# Mutating a nanobody against a bacterial kinase

The target is a bacterial kinase, possibly a single domain of it.

Target sequence: MELILFIGLQASGKSRFFRERFADTHVLVSKDLWPHARRKEARQRRLVTEALMAGRSVVVDNTHPDCEQRSPLITLGHELGARVTGFYFESRLEDCLARNARREGRARVPEVALYATVKRLARPRREEGFDSLYHVRWATEGGFIVEDWKEDTDDGR

Starting nanobody, numbered sequentially along the chain: EVQLVESGGGLVQPGGSLRLSCTTSTSITQFVYMGWYRQAPGKQRELVASISRRGRTNYADSMKGRFTISRDNARNTVFLEMNNLTTEDTAVYYCNAALLLPGGAIEFYWGQGTQVTVSS

Structure prediction before any mutation:
Amino acid sequence: MELILFIGLQASGKSRFFRERFADTHVLVSKDLWPHARRKEARQRRLVTEALMAGRSVVVDNTHPDCEQRSPLITLGHELGARVTGFYFESRLEDCLARNARREGRARVPEVALYATVKRLARPRREEGFDSLYHVRWATEGGFIVEDWKEDTDDGR
Amino acid sequence: EVQLVESGGGLVQPGGSLRLSCTTSTSITQFVYMGWYRQAPGKQRELVASISRRGRTNYADSMKGRFTISRDNARNTVFLEMNNLTTEDTAVYYCNAALLLPGGAIEFYWGQGTQVTVSS
């Protein structure tokens, strides 16, 4: 049983990665599914709790930019007997801005949201409590490249 | 103040059966989920079985067909019936309950644990 946190800017590929790798095996929890909810953090925690206690694996598909946003979910996962896995999506601001500009409807976010998120975005560390960490980036020919996490550098390797 | 008290652990031979009980100090119907977890020495805590407020049950794959979770609301008690036990079922078994608070916060309560030992 697994709790997966996606980490990265909007338009970094998180939702597509979920659809390609986890949609058949994991429950999706995302604040983006509840644009009008009044207590999104509480709803997120409730849905993650209900899924894990029902023995289901979960993906939480949000930006999770810093330890403040990640820590409560990591703790919840371990308390309920889940392995906690992080996927850090390569989050080059210019690339994400370009991809976001090509989005339509509610998938497109205001650019101010990307700028605000990038200011907070910190690389995850195993000491936060992740049992596994991975780096995800777009492949040149389409699709995703997934690599083991390298902690002590900002060069993305 | 919510308290969970387990009982029914002990020593049993392989192929044997045990029934664990978890009694709460408050109404069991306030919890959105209750469950049984276990932890063997040197291993991570794992979900054994759970039951929702509405009575929906779930079991870890290795326990299906051998273990049964049930609840008695009048006695504020959750049960785990364990049949056809093997030495691999040796662990401390913990009762757990999830309370949904006003405002949407979740509060967890854990019992002290009861030892189950399967040995010939």

All structures and binding effects described here are inferred by computation, not observed in experiments.

## 1. Serine 50 to leucine

Binder Ser50, in CDR2, hydrogen-bonds to the backbone of target Met53. Mutating it to leucine gives a far looser predicted binder than the parent, which is the starting design until a variant improves on it.

No reliable pose emerges. Leucine cannot make the hydrogen bond, and its bulk probably crowds the site.

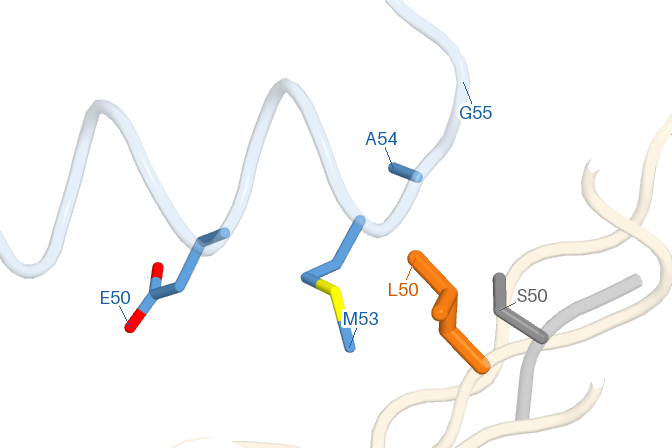
Serine 50 to leucine near target Glu50, Met53, Ala54 and Gly55, with the old side chain gray, the new one orange and target residues blue. Each close-up shows one of several predicted models, with close polar atoms joined by dashes; the text goes by what most predictions agree on, which may be fewer bonds.

## 2. Phenylalanine 108 to asparagine

Binder Phe108, in CDR3, rests against target Thr49, Leu76 and Leu80. Next to the parent, the asparagine variant is predicted to bind far worse.

Its placement on the target is uncertain. A polar amide is likely a poor cover for this largely hydrophobic patch.

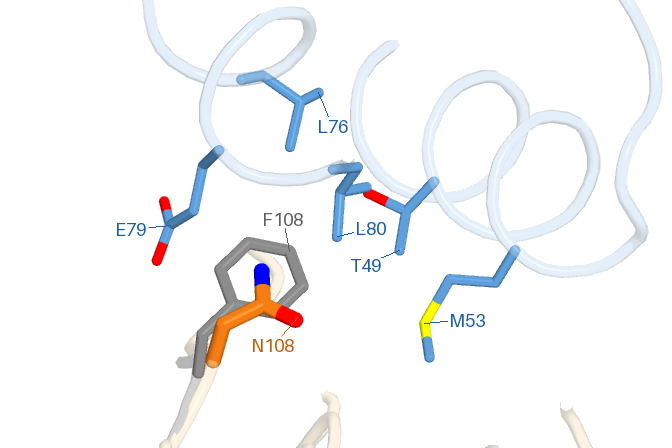
Phenylalanine 108 to asparagine, laid onto the parent's pose, with target Thr49, Leu76 and Leu80.

## 3. Isoleucine 106 to aspartate

The binder is changed at CDR3 Ile106, which lies against target Arg46 and Thr49, by mutation to aspartate. What follows for predicted binding is severe impairment.

The complex cannot be modelled with confidence. Aspartate might seem a natural partner for arginine, but arginine also has a hydrocarbon stem, and burying a charge against it may cost more than any salt bridge repays.

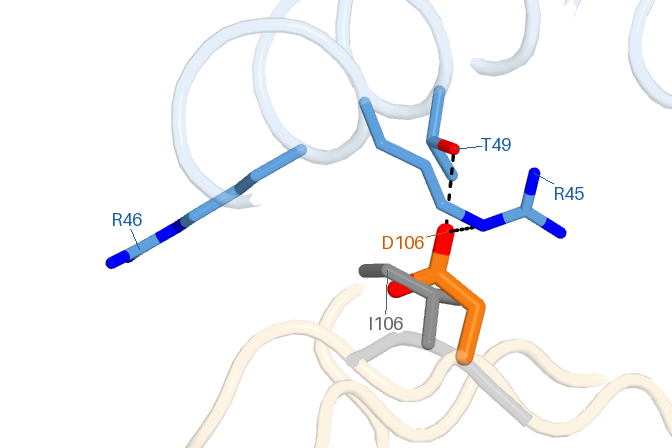
Isoleucine 106 to aspartate beside target Arg45, Arg46 and Thr49.

## 4. Tyrosine 33 to histidine

Here histidine replaces binder Tyr33, a CDR1 residue touching target Glu50 and Met53. The result is expected to be a much looser binder than the parent.

No dependable binding mode appears. Histidine keeps a ring, but a smaller, more polar one that probably suits the target's methionine poorly.

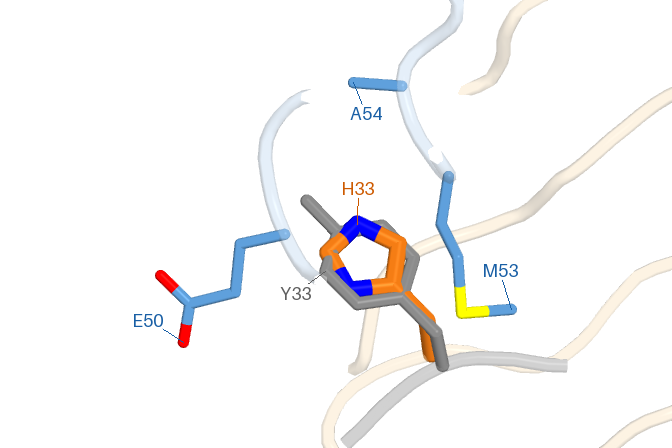
Tyrosine 33 to histidine near target Glu50, Met53 and Ala54.

## 5. Tyrosine 33 to methionine

The same binder tyrosine, against target Glu50 and Met53, now becomes methionine. This variant is predicted to bind better and becomes the parent.

Met33 keeps both contacts. Binder Ile106 trades target Arg46 for Arg45, binder Tyr37 leaves target Leu80, and binder Asn58 loses its hydrogen bond to the backbone of target Ala54. These shifts do not explain the gain, though a flexible, nonpolar chain may fit the surface more comfortably than a ring.

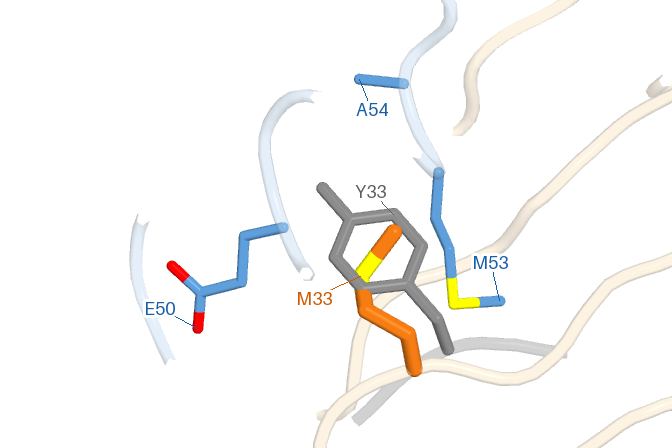
Tyrosine 33 to methionine near target Glu50, Met53 and Ala54.

## 6. Serine 50 to threonine

Binder Ser50, hydrogen-bonded to the backbone of target Met53, is changed to threonine. Predicted binding suffers, so serine stays.

Threonine preserves the bond and adds packing against Met53. Added contact is therefore no guarantee of improvement: even an extra methyl group may strain the fit here.

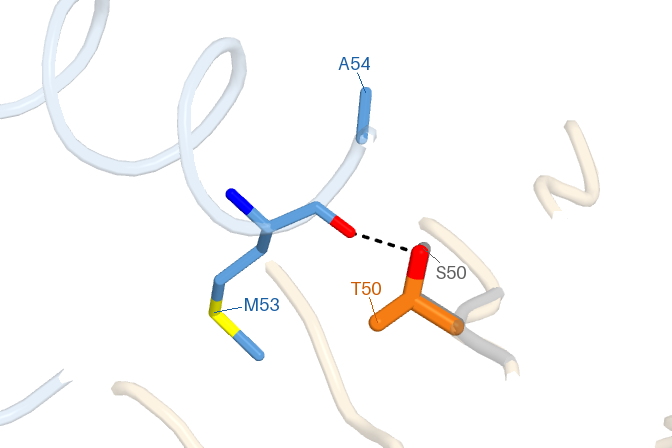
Threonine in place of serine 50, with target Met53 and Ala54.

## 7. Alanine 98 to threonine

Under evaluation is threonine in place of binder Ala98, a CDR3 residue that only grazes target Thr49 and Met53. The resulting binder is predicted to be far looser than the parent.

It finds no convincing pose. A light contact need not mean spare room, and this space may not accept a branched, polar side chain.

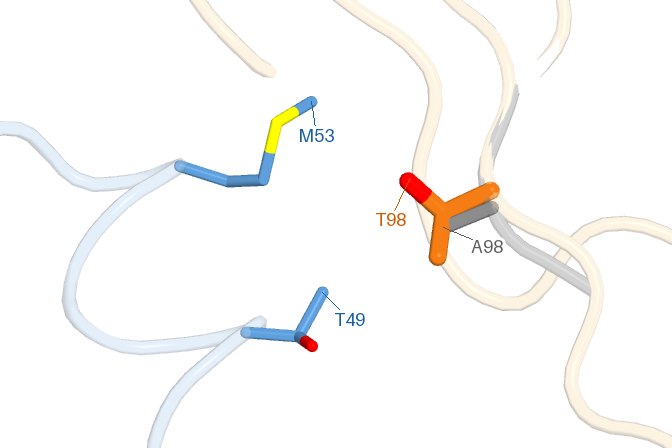
Alanine 98 to threonine near target Thr49 and Met53.

## 8. Asparagine 96 to leucine

Binder Asn96, at the base of CDR3, brushes target Met53 and Leu80. The leucine variant is predicted to bind about as well as the parent and is not carried forward.

Leu96 settles against Met53, and binder Tyr37 regains target Leu80, also bonding to its backbone. Binder Met33 loses target Glu50, while binder Ile106 swaps target Arg45 for Arg46. Gains and losses may simply cancel.

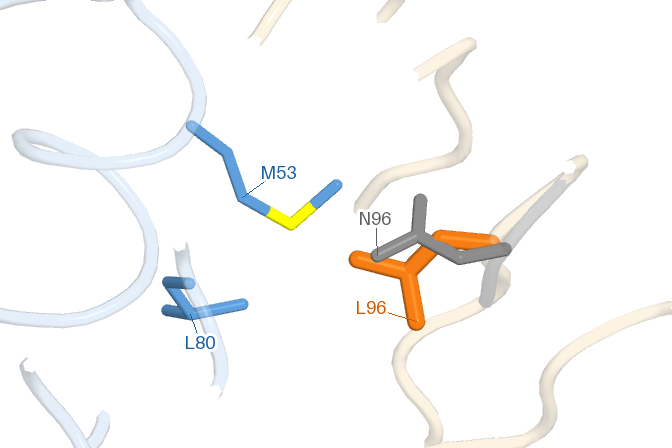
Asparagine 96 to leucine with target Met53 and Leu80.

## 9. Methionine 33 to threonine

Binder Met33, in contact with target Glu50 and Met53, is changed to threonine. What follows is weaker predicted binding, and methionine is retained.

Thr33 still touches Met53 but no longer Glu50. Taken with the histidine variant, this suggests that the position prefers a side chain with both reach and nonpolar surface.

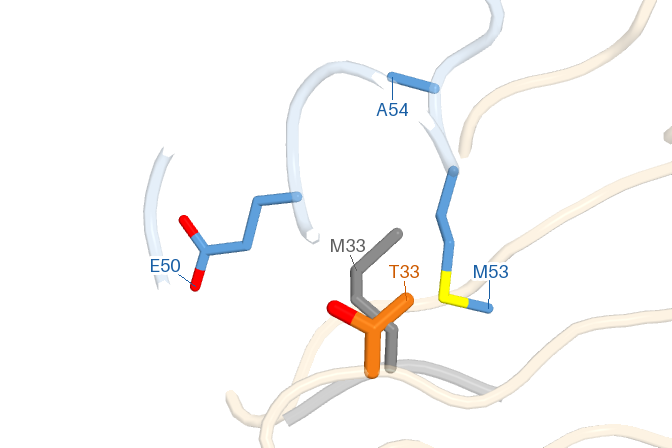
Methionine 33 to threonine near target Glu50, Met53 and Ala54.

## 10. Phenylalanine 108 to leucine

In the current parent, binder Phe108 contacts target Thr49, Leu76, Glu79 and Leu80. Mutating it to leucine yields a tighter predicted binder, which becomes the parent and keeps Met33.

Of those partners, Leu108 holds only Leu80. However, binder Tyr37 returns to Leu80, the backbone of binder Gly103 hydrogen-bonds to target Arg39, and binder Met33 exchanges target Glu50 for Ala54. A smaller side chain may let the interface settle, provided that, unlike asparagine, it stays hydrophobic.

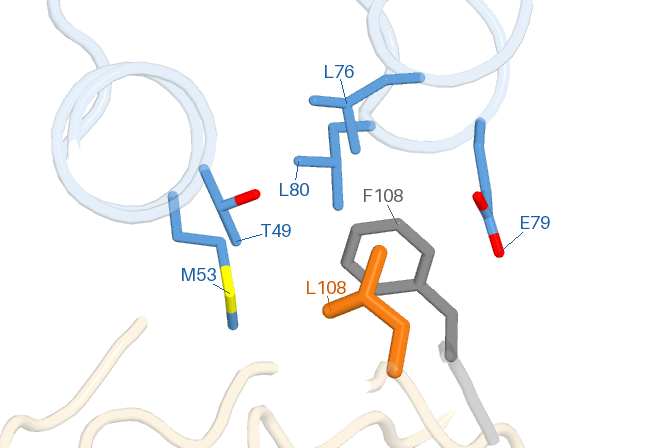
Phenylalanine 108 to leucine among target Thr49, Leu76, Glu79 and Leu80.

## 11. Glycine 103 to arginine

Binder Gly103, in CDR3, bonds through its backbone to target Arg39. Next to the parent, the arginine variant is expected to bind about equally well, so glycine remains.

Contact between the two arginine side chains replaces the hydrogen bond. This brings like charges together, but solvent may soften the repulsion at this target loop.

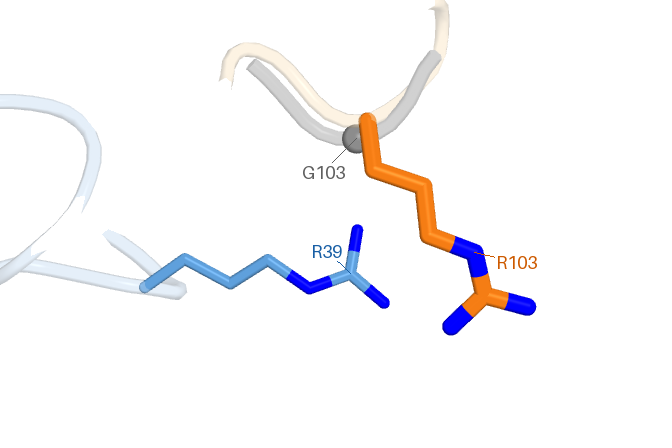
Glycine 103 to arginine beside target Arg39.

## 12. Glycine 104 to proline

Binder Gly104, which skims target Ala42 and Arg46 from CDR3, is changed to proline. There is essentially no net effect on predicted binding, and the parent stands.

Pro104 touches those residues and target Arg43 only lightly. Binder Ala98 gains contact with target Met53, while binder Gly103 loses its bond to target Arg39. The loop apparently tolerates stiffening without profiting from it.

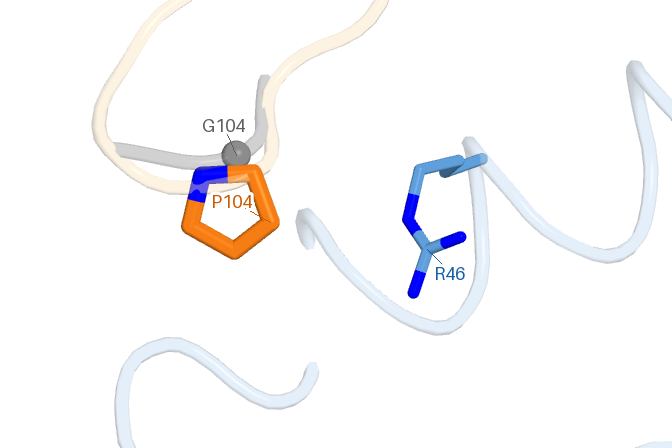
Glycine 104 to proline near target Arg46.

## 13. Valine 32 to asparagine

The mutation under test puts asparagine in place of binder Val32, a CDR1 residue in faint contact with target Glu50. The modelled binder is about as tight as the parent and is not adopted.

Asn32 engages Glu50 just as faintly, and binder Ala98 moves against target Met53. The position seems too peripheral for this polarity change to matter.

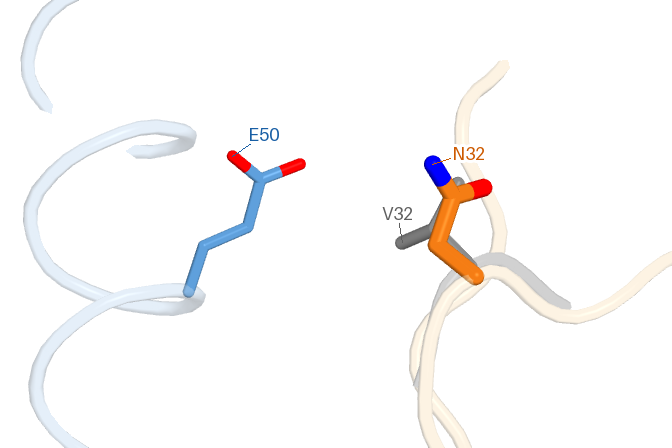
Valine 32 to asparagine near target Glu50.

## 14. Isoleucine 106 to alanine

Binder Ile106 now lies against target Arg45, Arg46 and Thr49. The alanine variant is predicted to bind about as well as the parent, which keeps its place.

Ala106 retains only Arg46. Binder Leu100 loses target Arg46 and binder Gly103 loses target Arg39, but the backbone of binder Gly104 bonds to Arg46, and binder Val32 and Met33 meet target Glu50. Rearrangement may offset the missing bulk, which suggests that aspartate's problem is charge more than size.

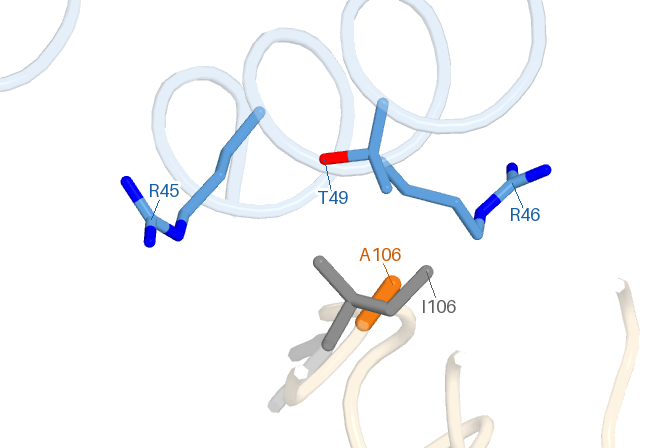
Isoleucine 106 to alanine beside target Arg45, Arg46 and Thr49.

## 15. Glycine 104 to isoleucine

Binder Gly104, only loosely touching target Ala42 and Arg46, is changed to isoleucine. Predicted binding hardly moves, and the mutation is left behind.

Ile104 leans on target Arg43, while binder Gly103 loses its bond to target Arg39. As with proline, a small gain may balance a small loss.

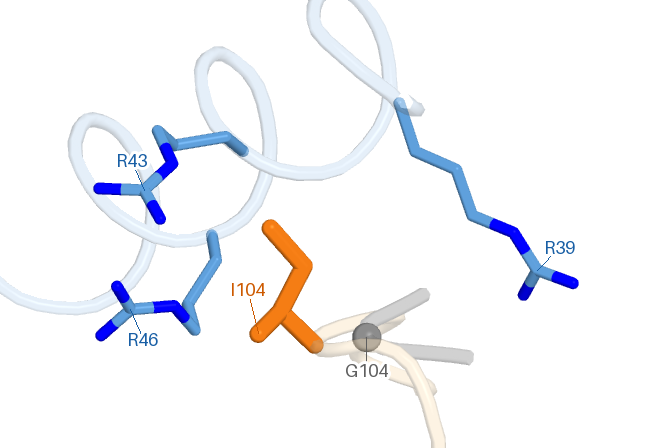
Glycine 104 to isoleucine with target Arg39, Arg43 and Arg46.

## 16. Isoleucine 106 to arginine

Arginine is now evaluated in place of binder Ile106, the neighbor of target Arg45, Arg46 and Thr49. It gives a far looser predicted binder than the parent.

Arg106 makes no lasting target contact, and binder Gly103 loses target Arg39. New contacts from binder Glu107 to target Arg45 and binder Val32 to target Glu50 do not compensate. Repulsion from the target's arginines is plausible, though aspartate shows that the opposite charge is no remedy.

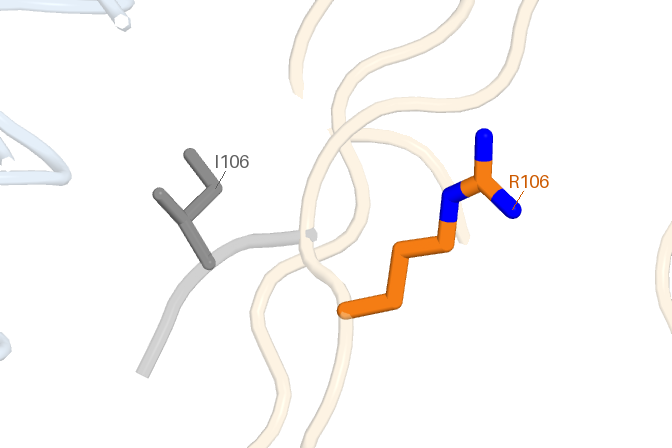
Isoleucine 106 to arginine, with the parent laid onto the variant's pose and no target residue near enough to draw.

## 17. Serine 50 to arginine

Binder Ser50, still bonded to the backbone of target Met53, becomes arginine. Next to the parent, this variant is expected to bind far worse.

No trustworthy pose results. Every larger residue tried here lowers predicted binding, pointing to a tight space suited to a small hydroxyl side chain.

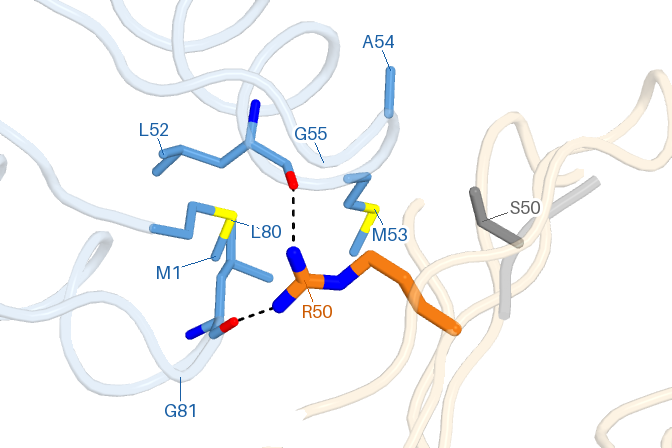
Serine 50 to arginine near target Leu52, Met53, Ala54, Gly55 and Leu80.

## 18. Glycine 35 to aspartate

Binder Gly35, at the end of CDR1 and just within reach of target Met53, is changed to aspartate. What follows is a large loss in predicted binding, so glycine stays.

The binder can no longer be placed reliably. Aspartate probably forces both bulk and charge against the nonpolar methionine.

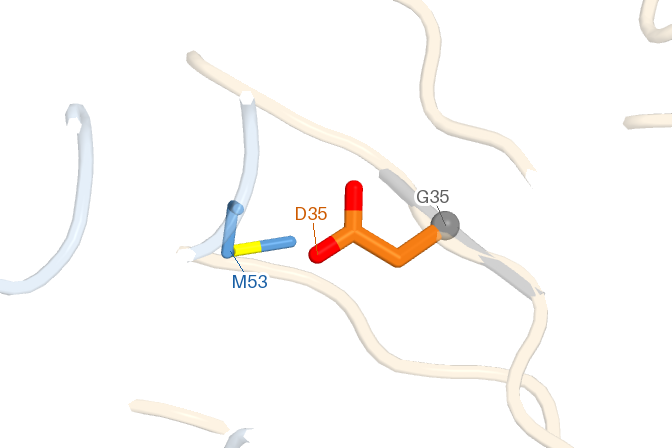
Glycine 35 to aspartate, laid onto the parent's pose, with target Met53.

## What this target wants from a binder

The best design is variant 10, carrying tyrosine 33 to methionine and phenylalanine 108 to leucine. Its interface is modelled with confidence, and it is predicted to bind far better than the starting nanobody.

Final sequence: EVQLVESGGGLVQPGGSLRLSCTTSTSITQFVMMGWYRQAPGKQRELVASISRRGRTNYADSMKGRFTISRDNARNTVFLEMNNLTTEDTAVYYCNAALLLPGGAIELYWGQGTQVTVSS

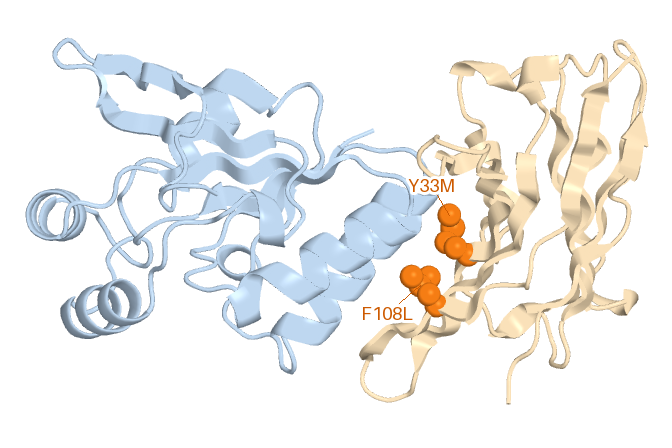
The final complex, with the target pale blue, the binder pale orange and side chains that differ from the start as orange spheres.

The predictions favor flexible, nonpolar side chains over the target's helical patch around Met53 and Leu80. Binder Met33 covers target Met53 and Ala54, and binder Leu108 covers target Leu80; the more polar alternatives tried fare worse at both. Binder Tyr37 and Trp110 also rest on Leu80, and binder Asn58 on Ala54.

Hydrogen bonds appear to secure this patch: binder Ser50, Gln44 and Arg45 reach the backbone of target Met53, Ala82 and Glu79 respectively, and binder Trp110 also bonds to Glu79. Of these, only Ser50 is tested, and the predictions favor keeping it.

Binder Leu100 and Ile106 lie along target Arg46. At binder position 106 the predictions favor an uncharged, nonpolar residue, either isoleucine or alanine. Binder positions 32, 96, 103 and 104 accept the mutations tried without clear predicted benefit.

The predictions argue against charge at binder position 106, polar replacements at 33 and 108, and added bulk at 35, 50 and 98, the small residues facing target Met53.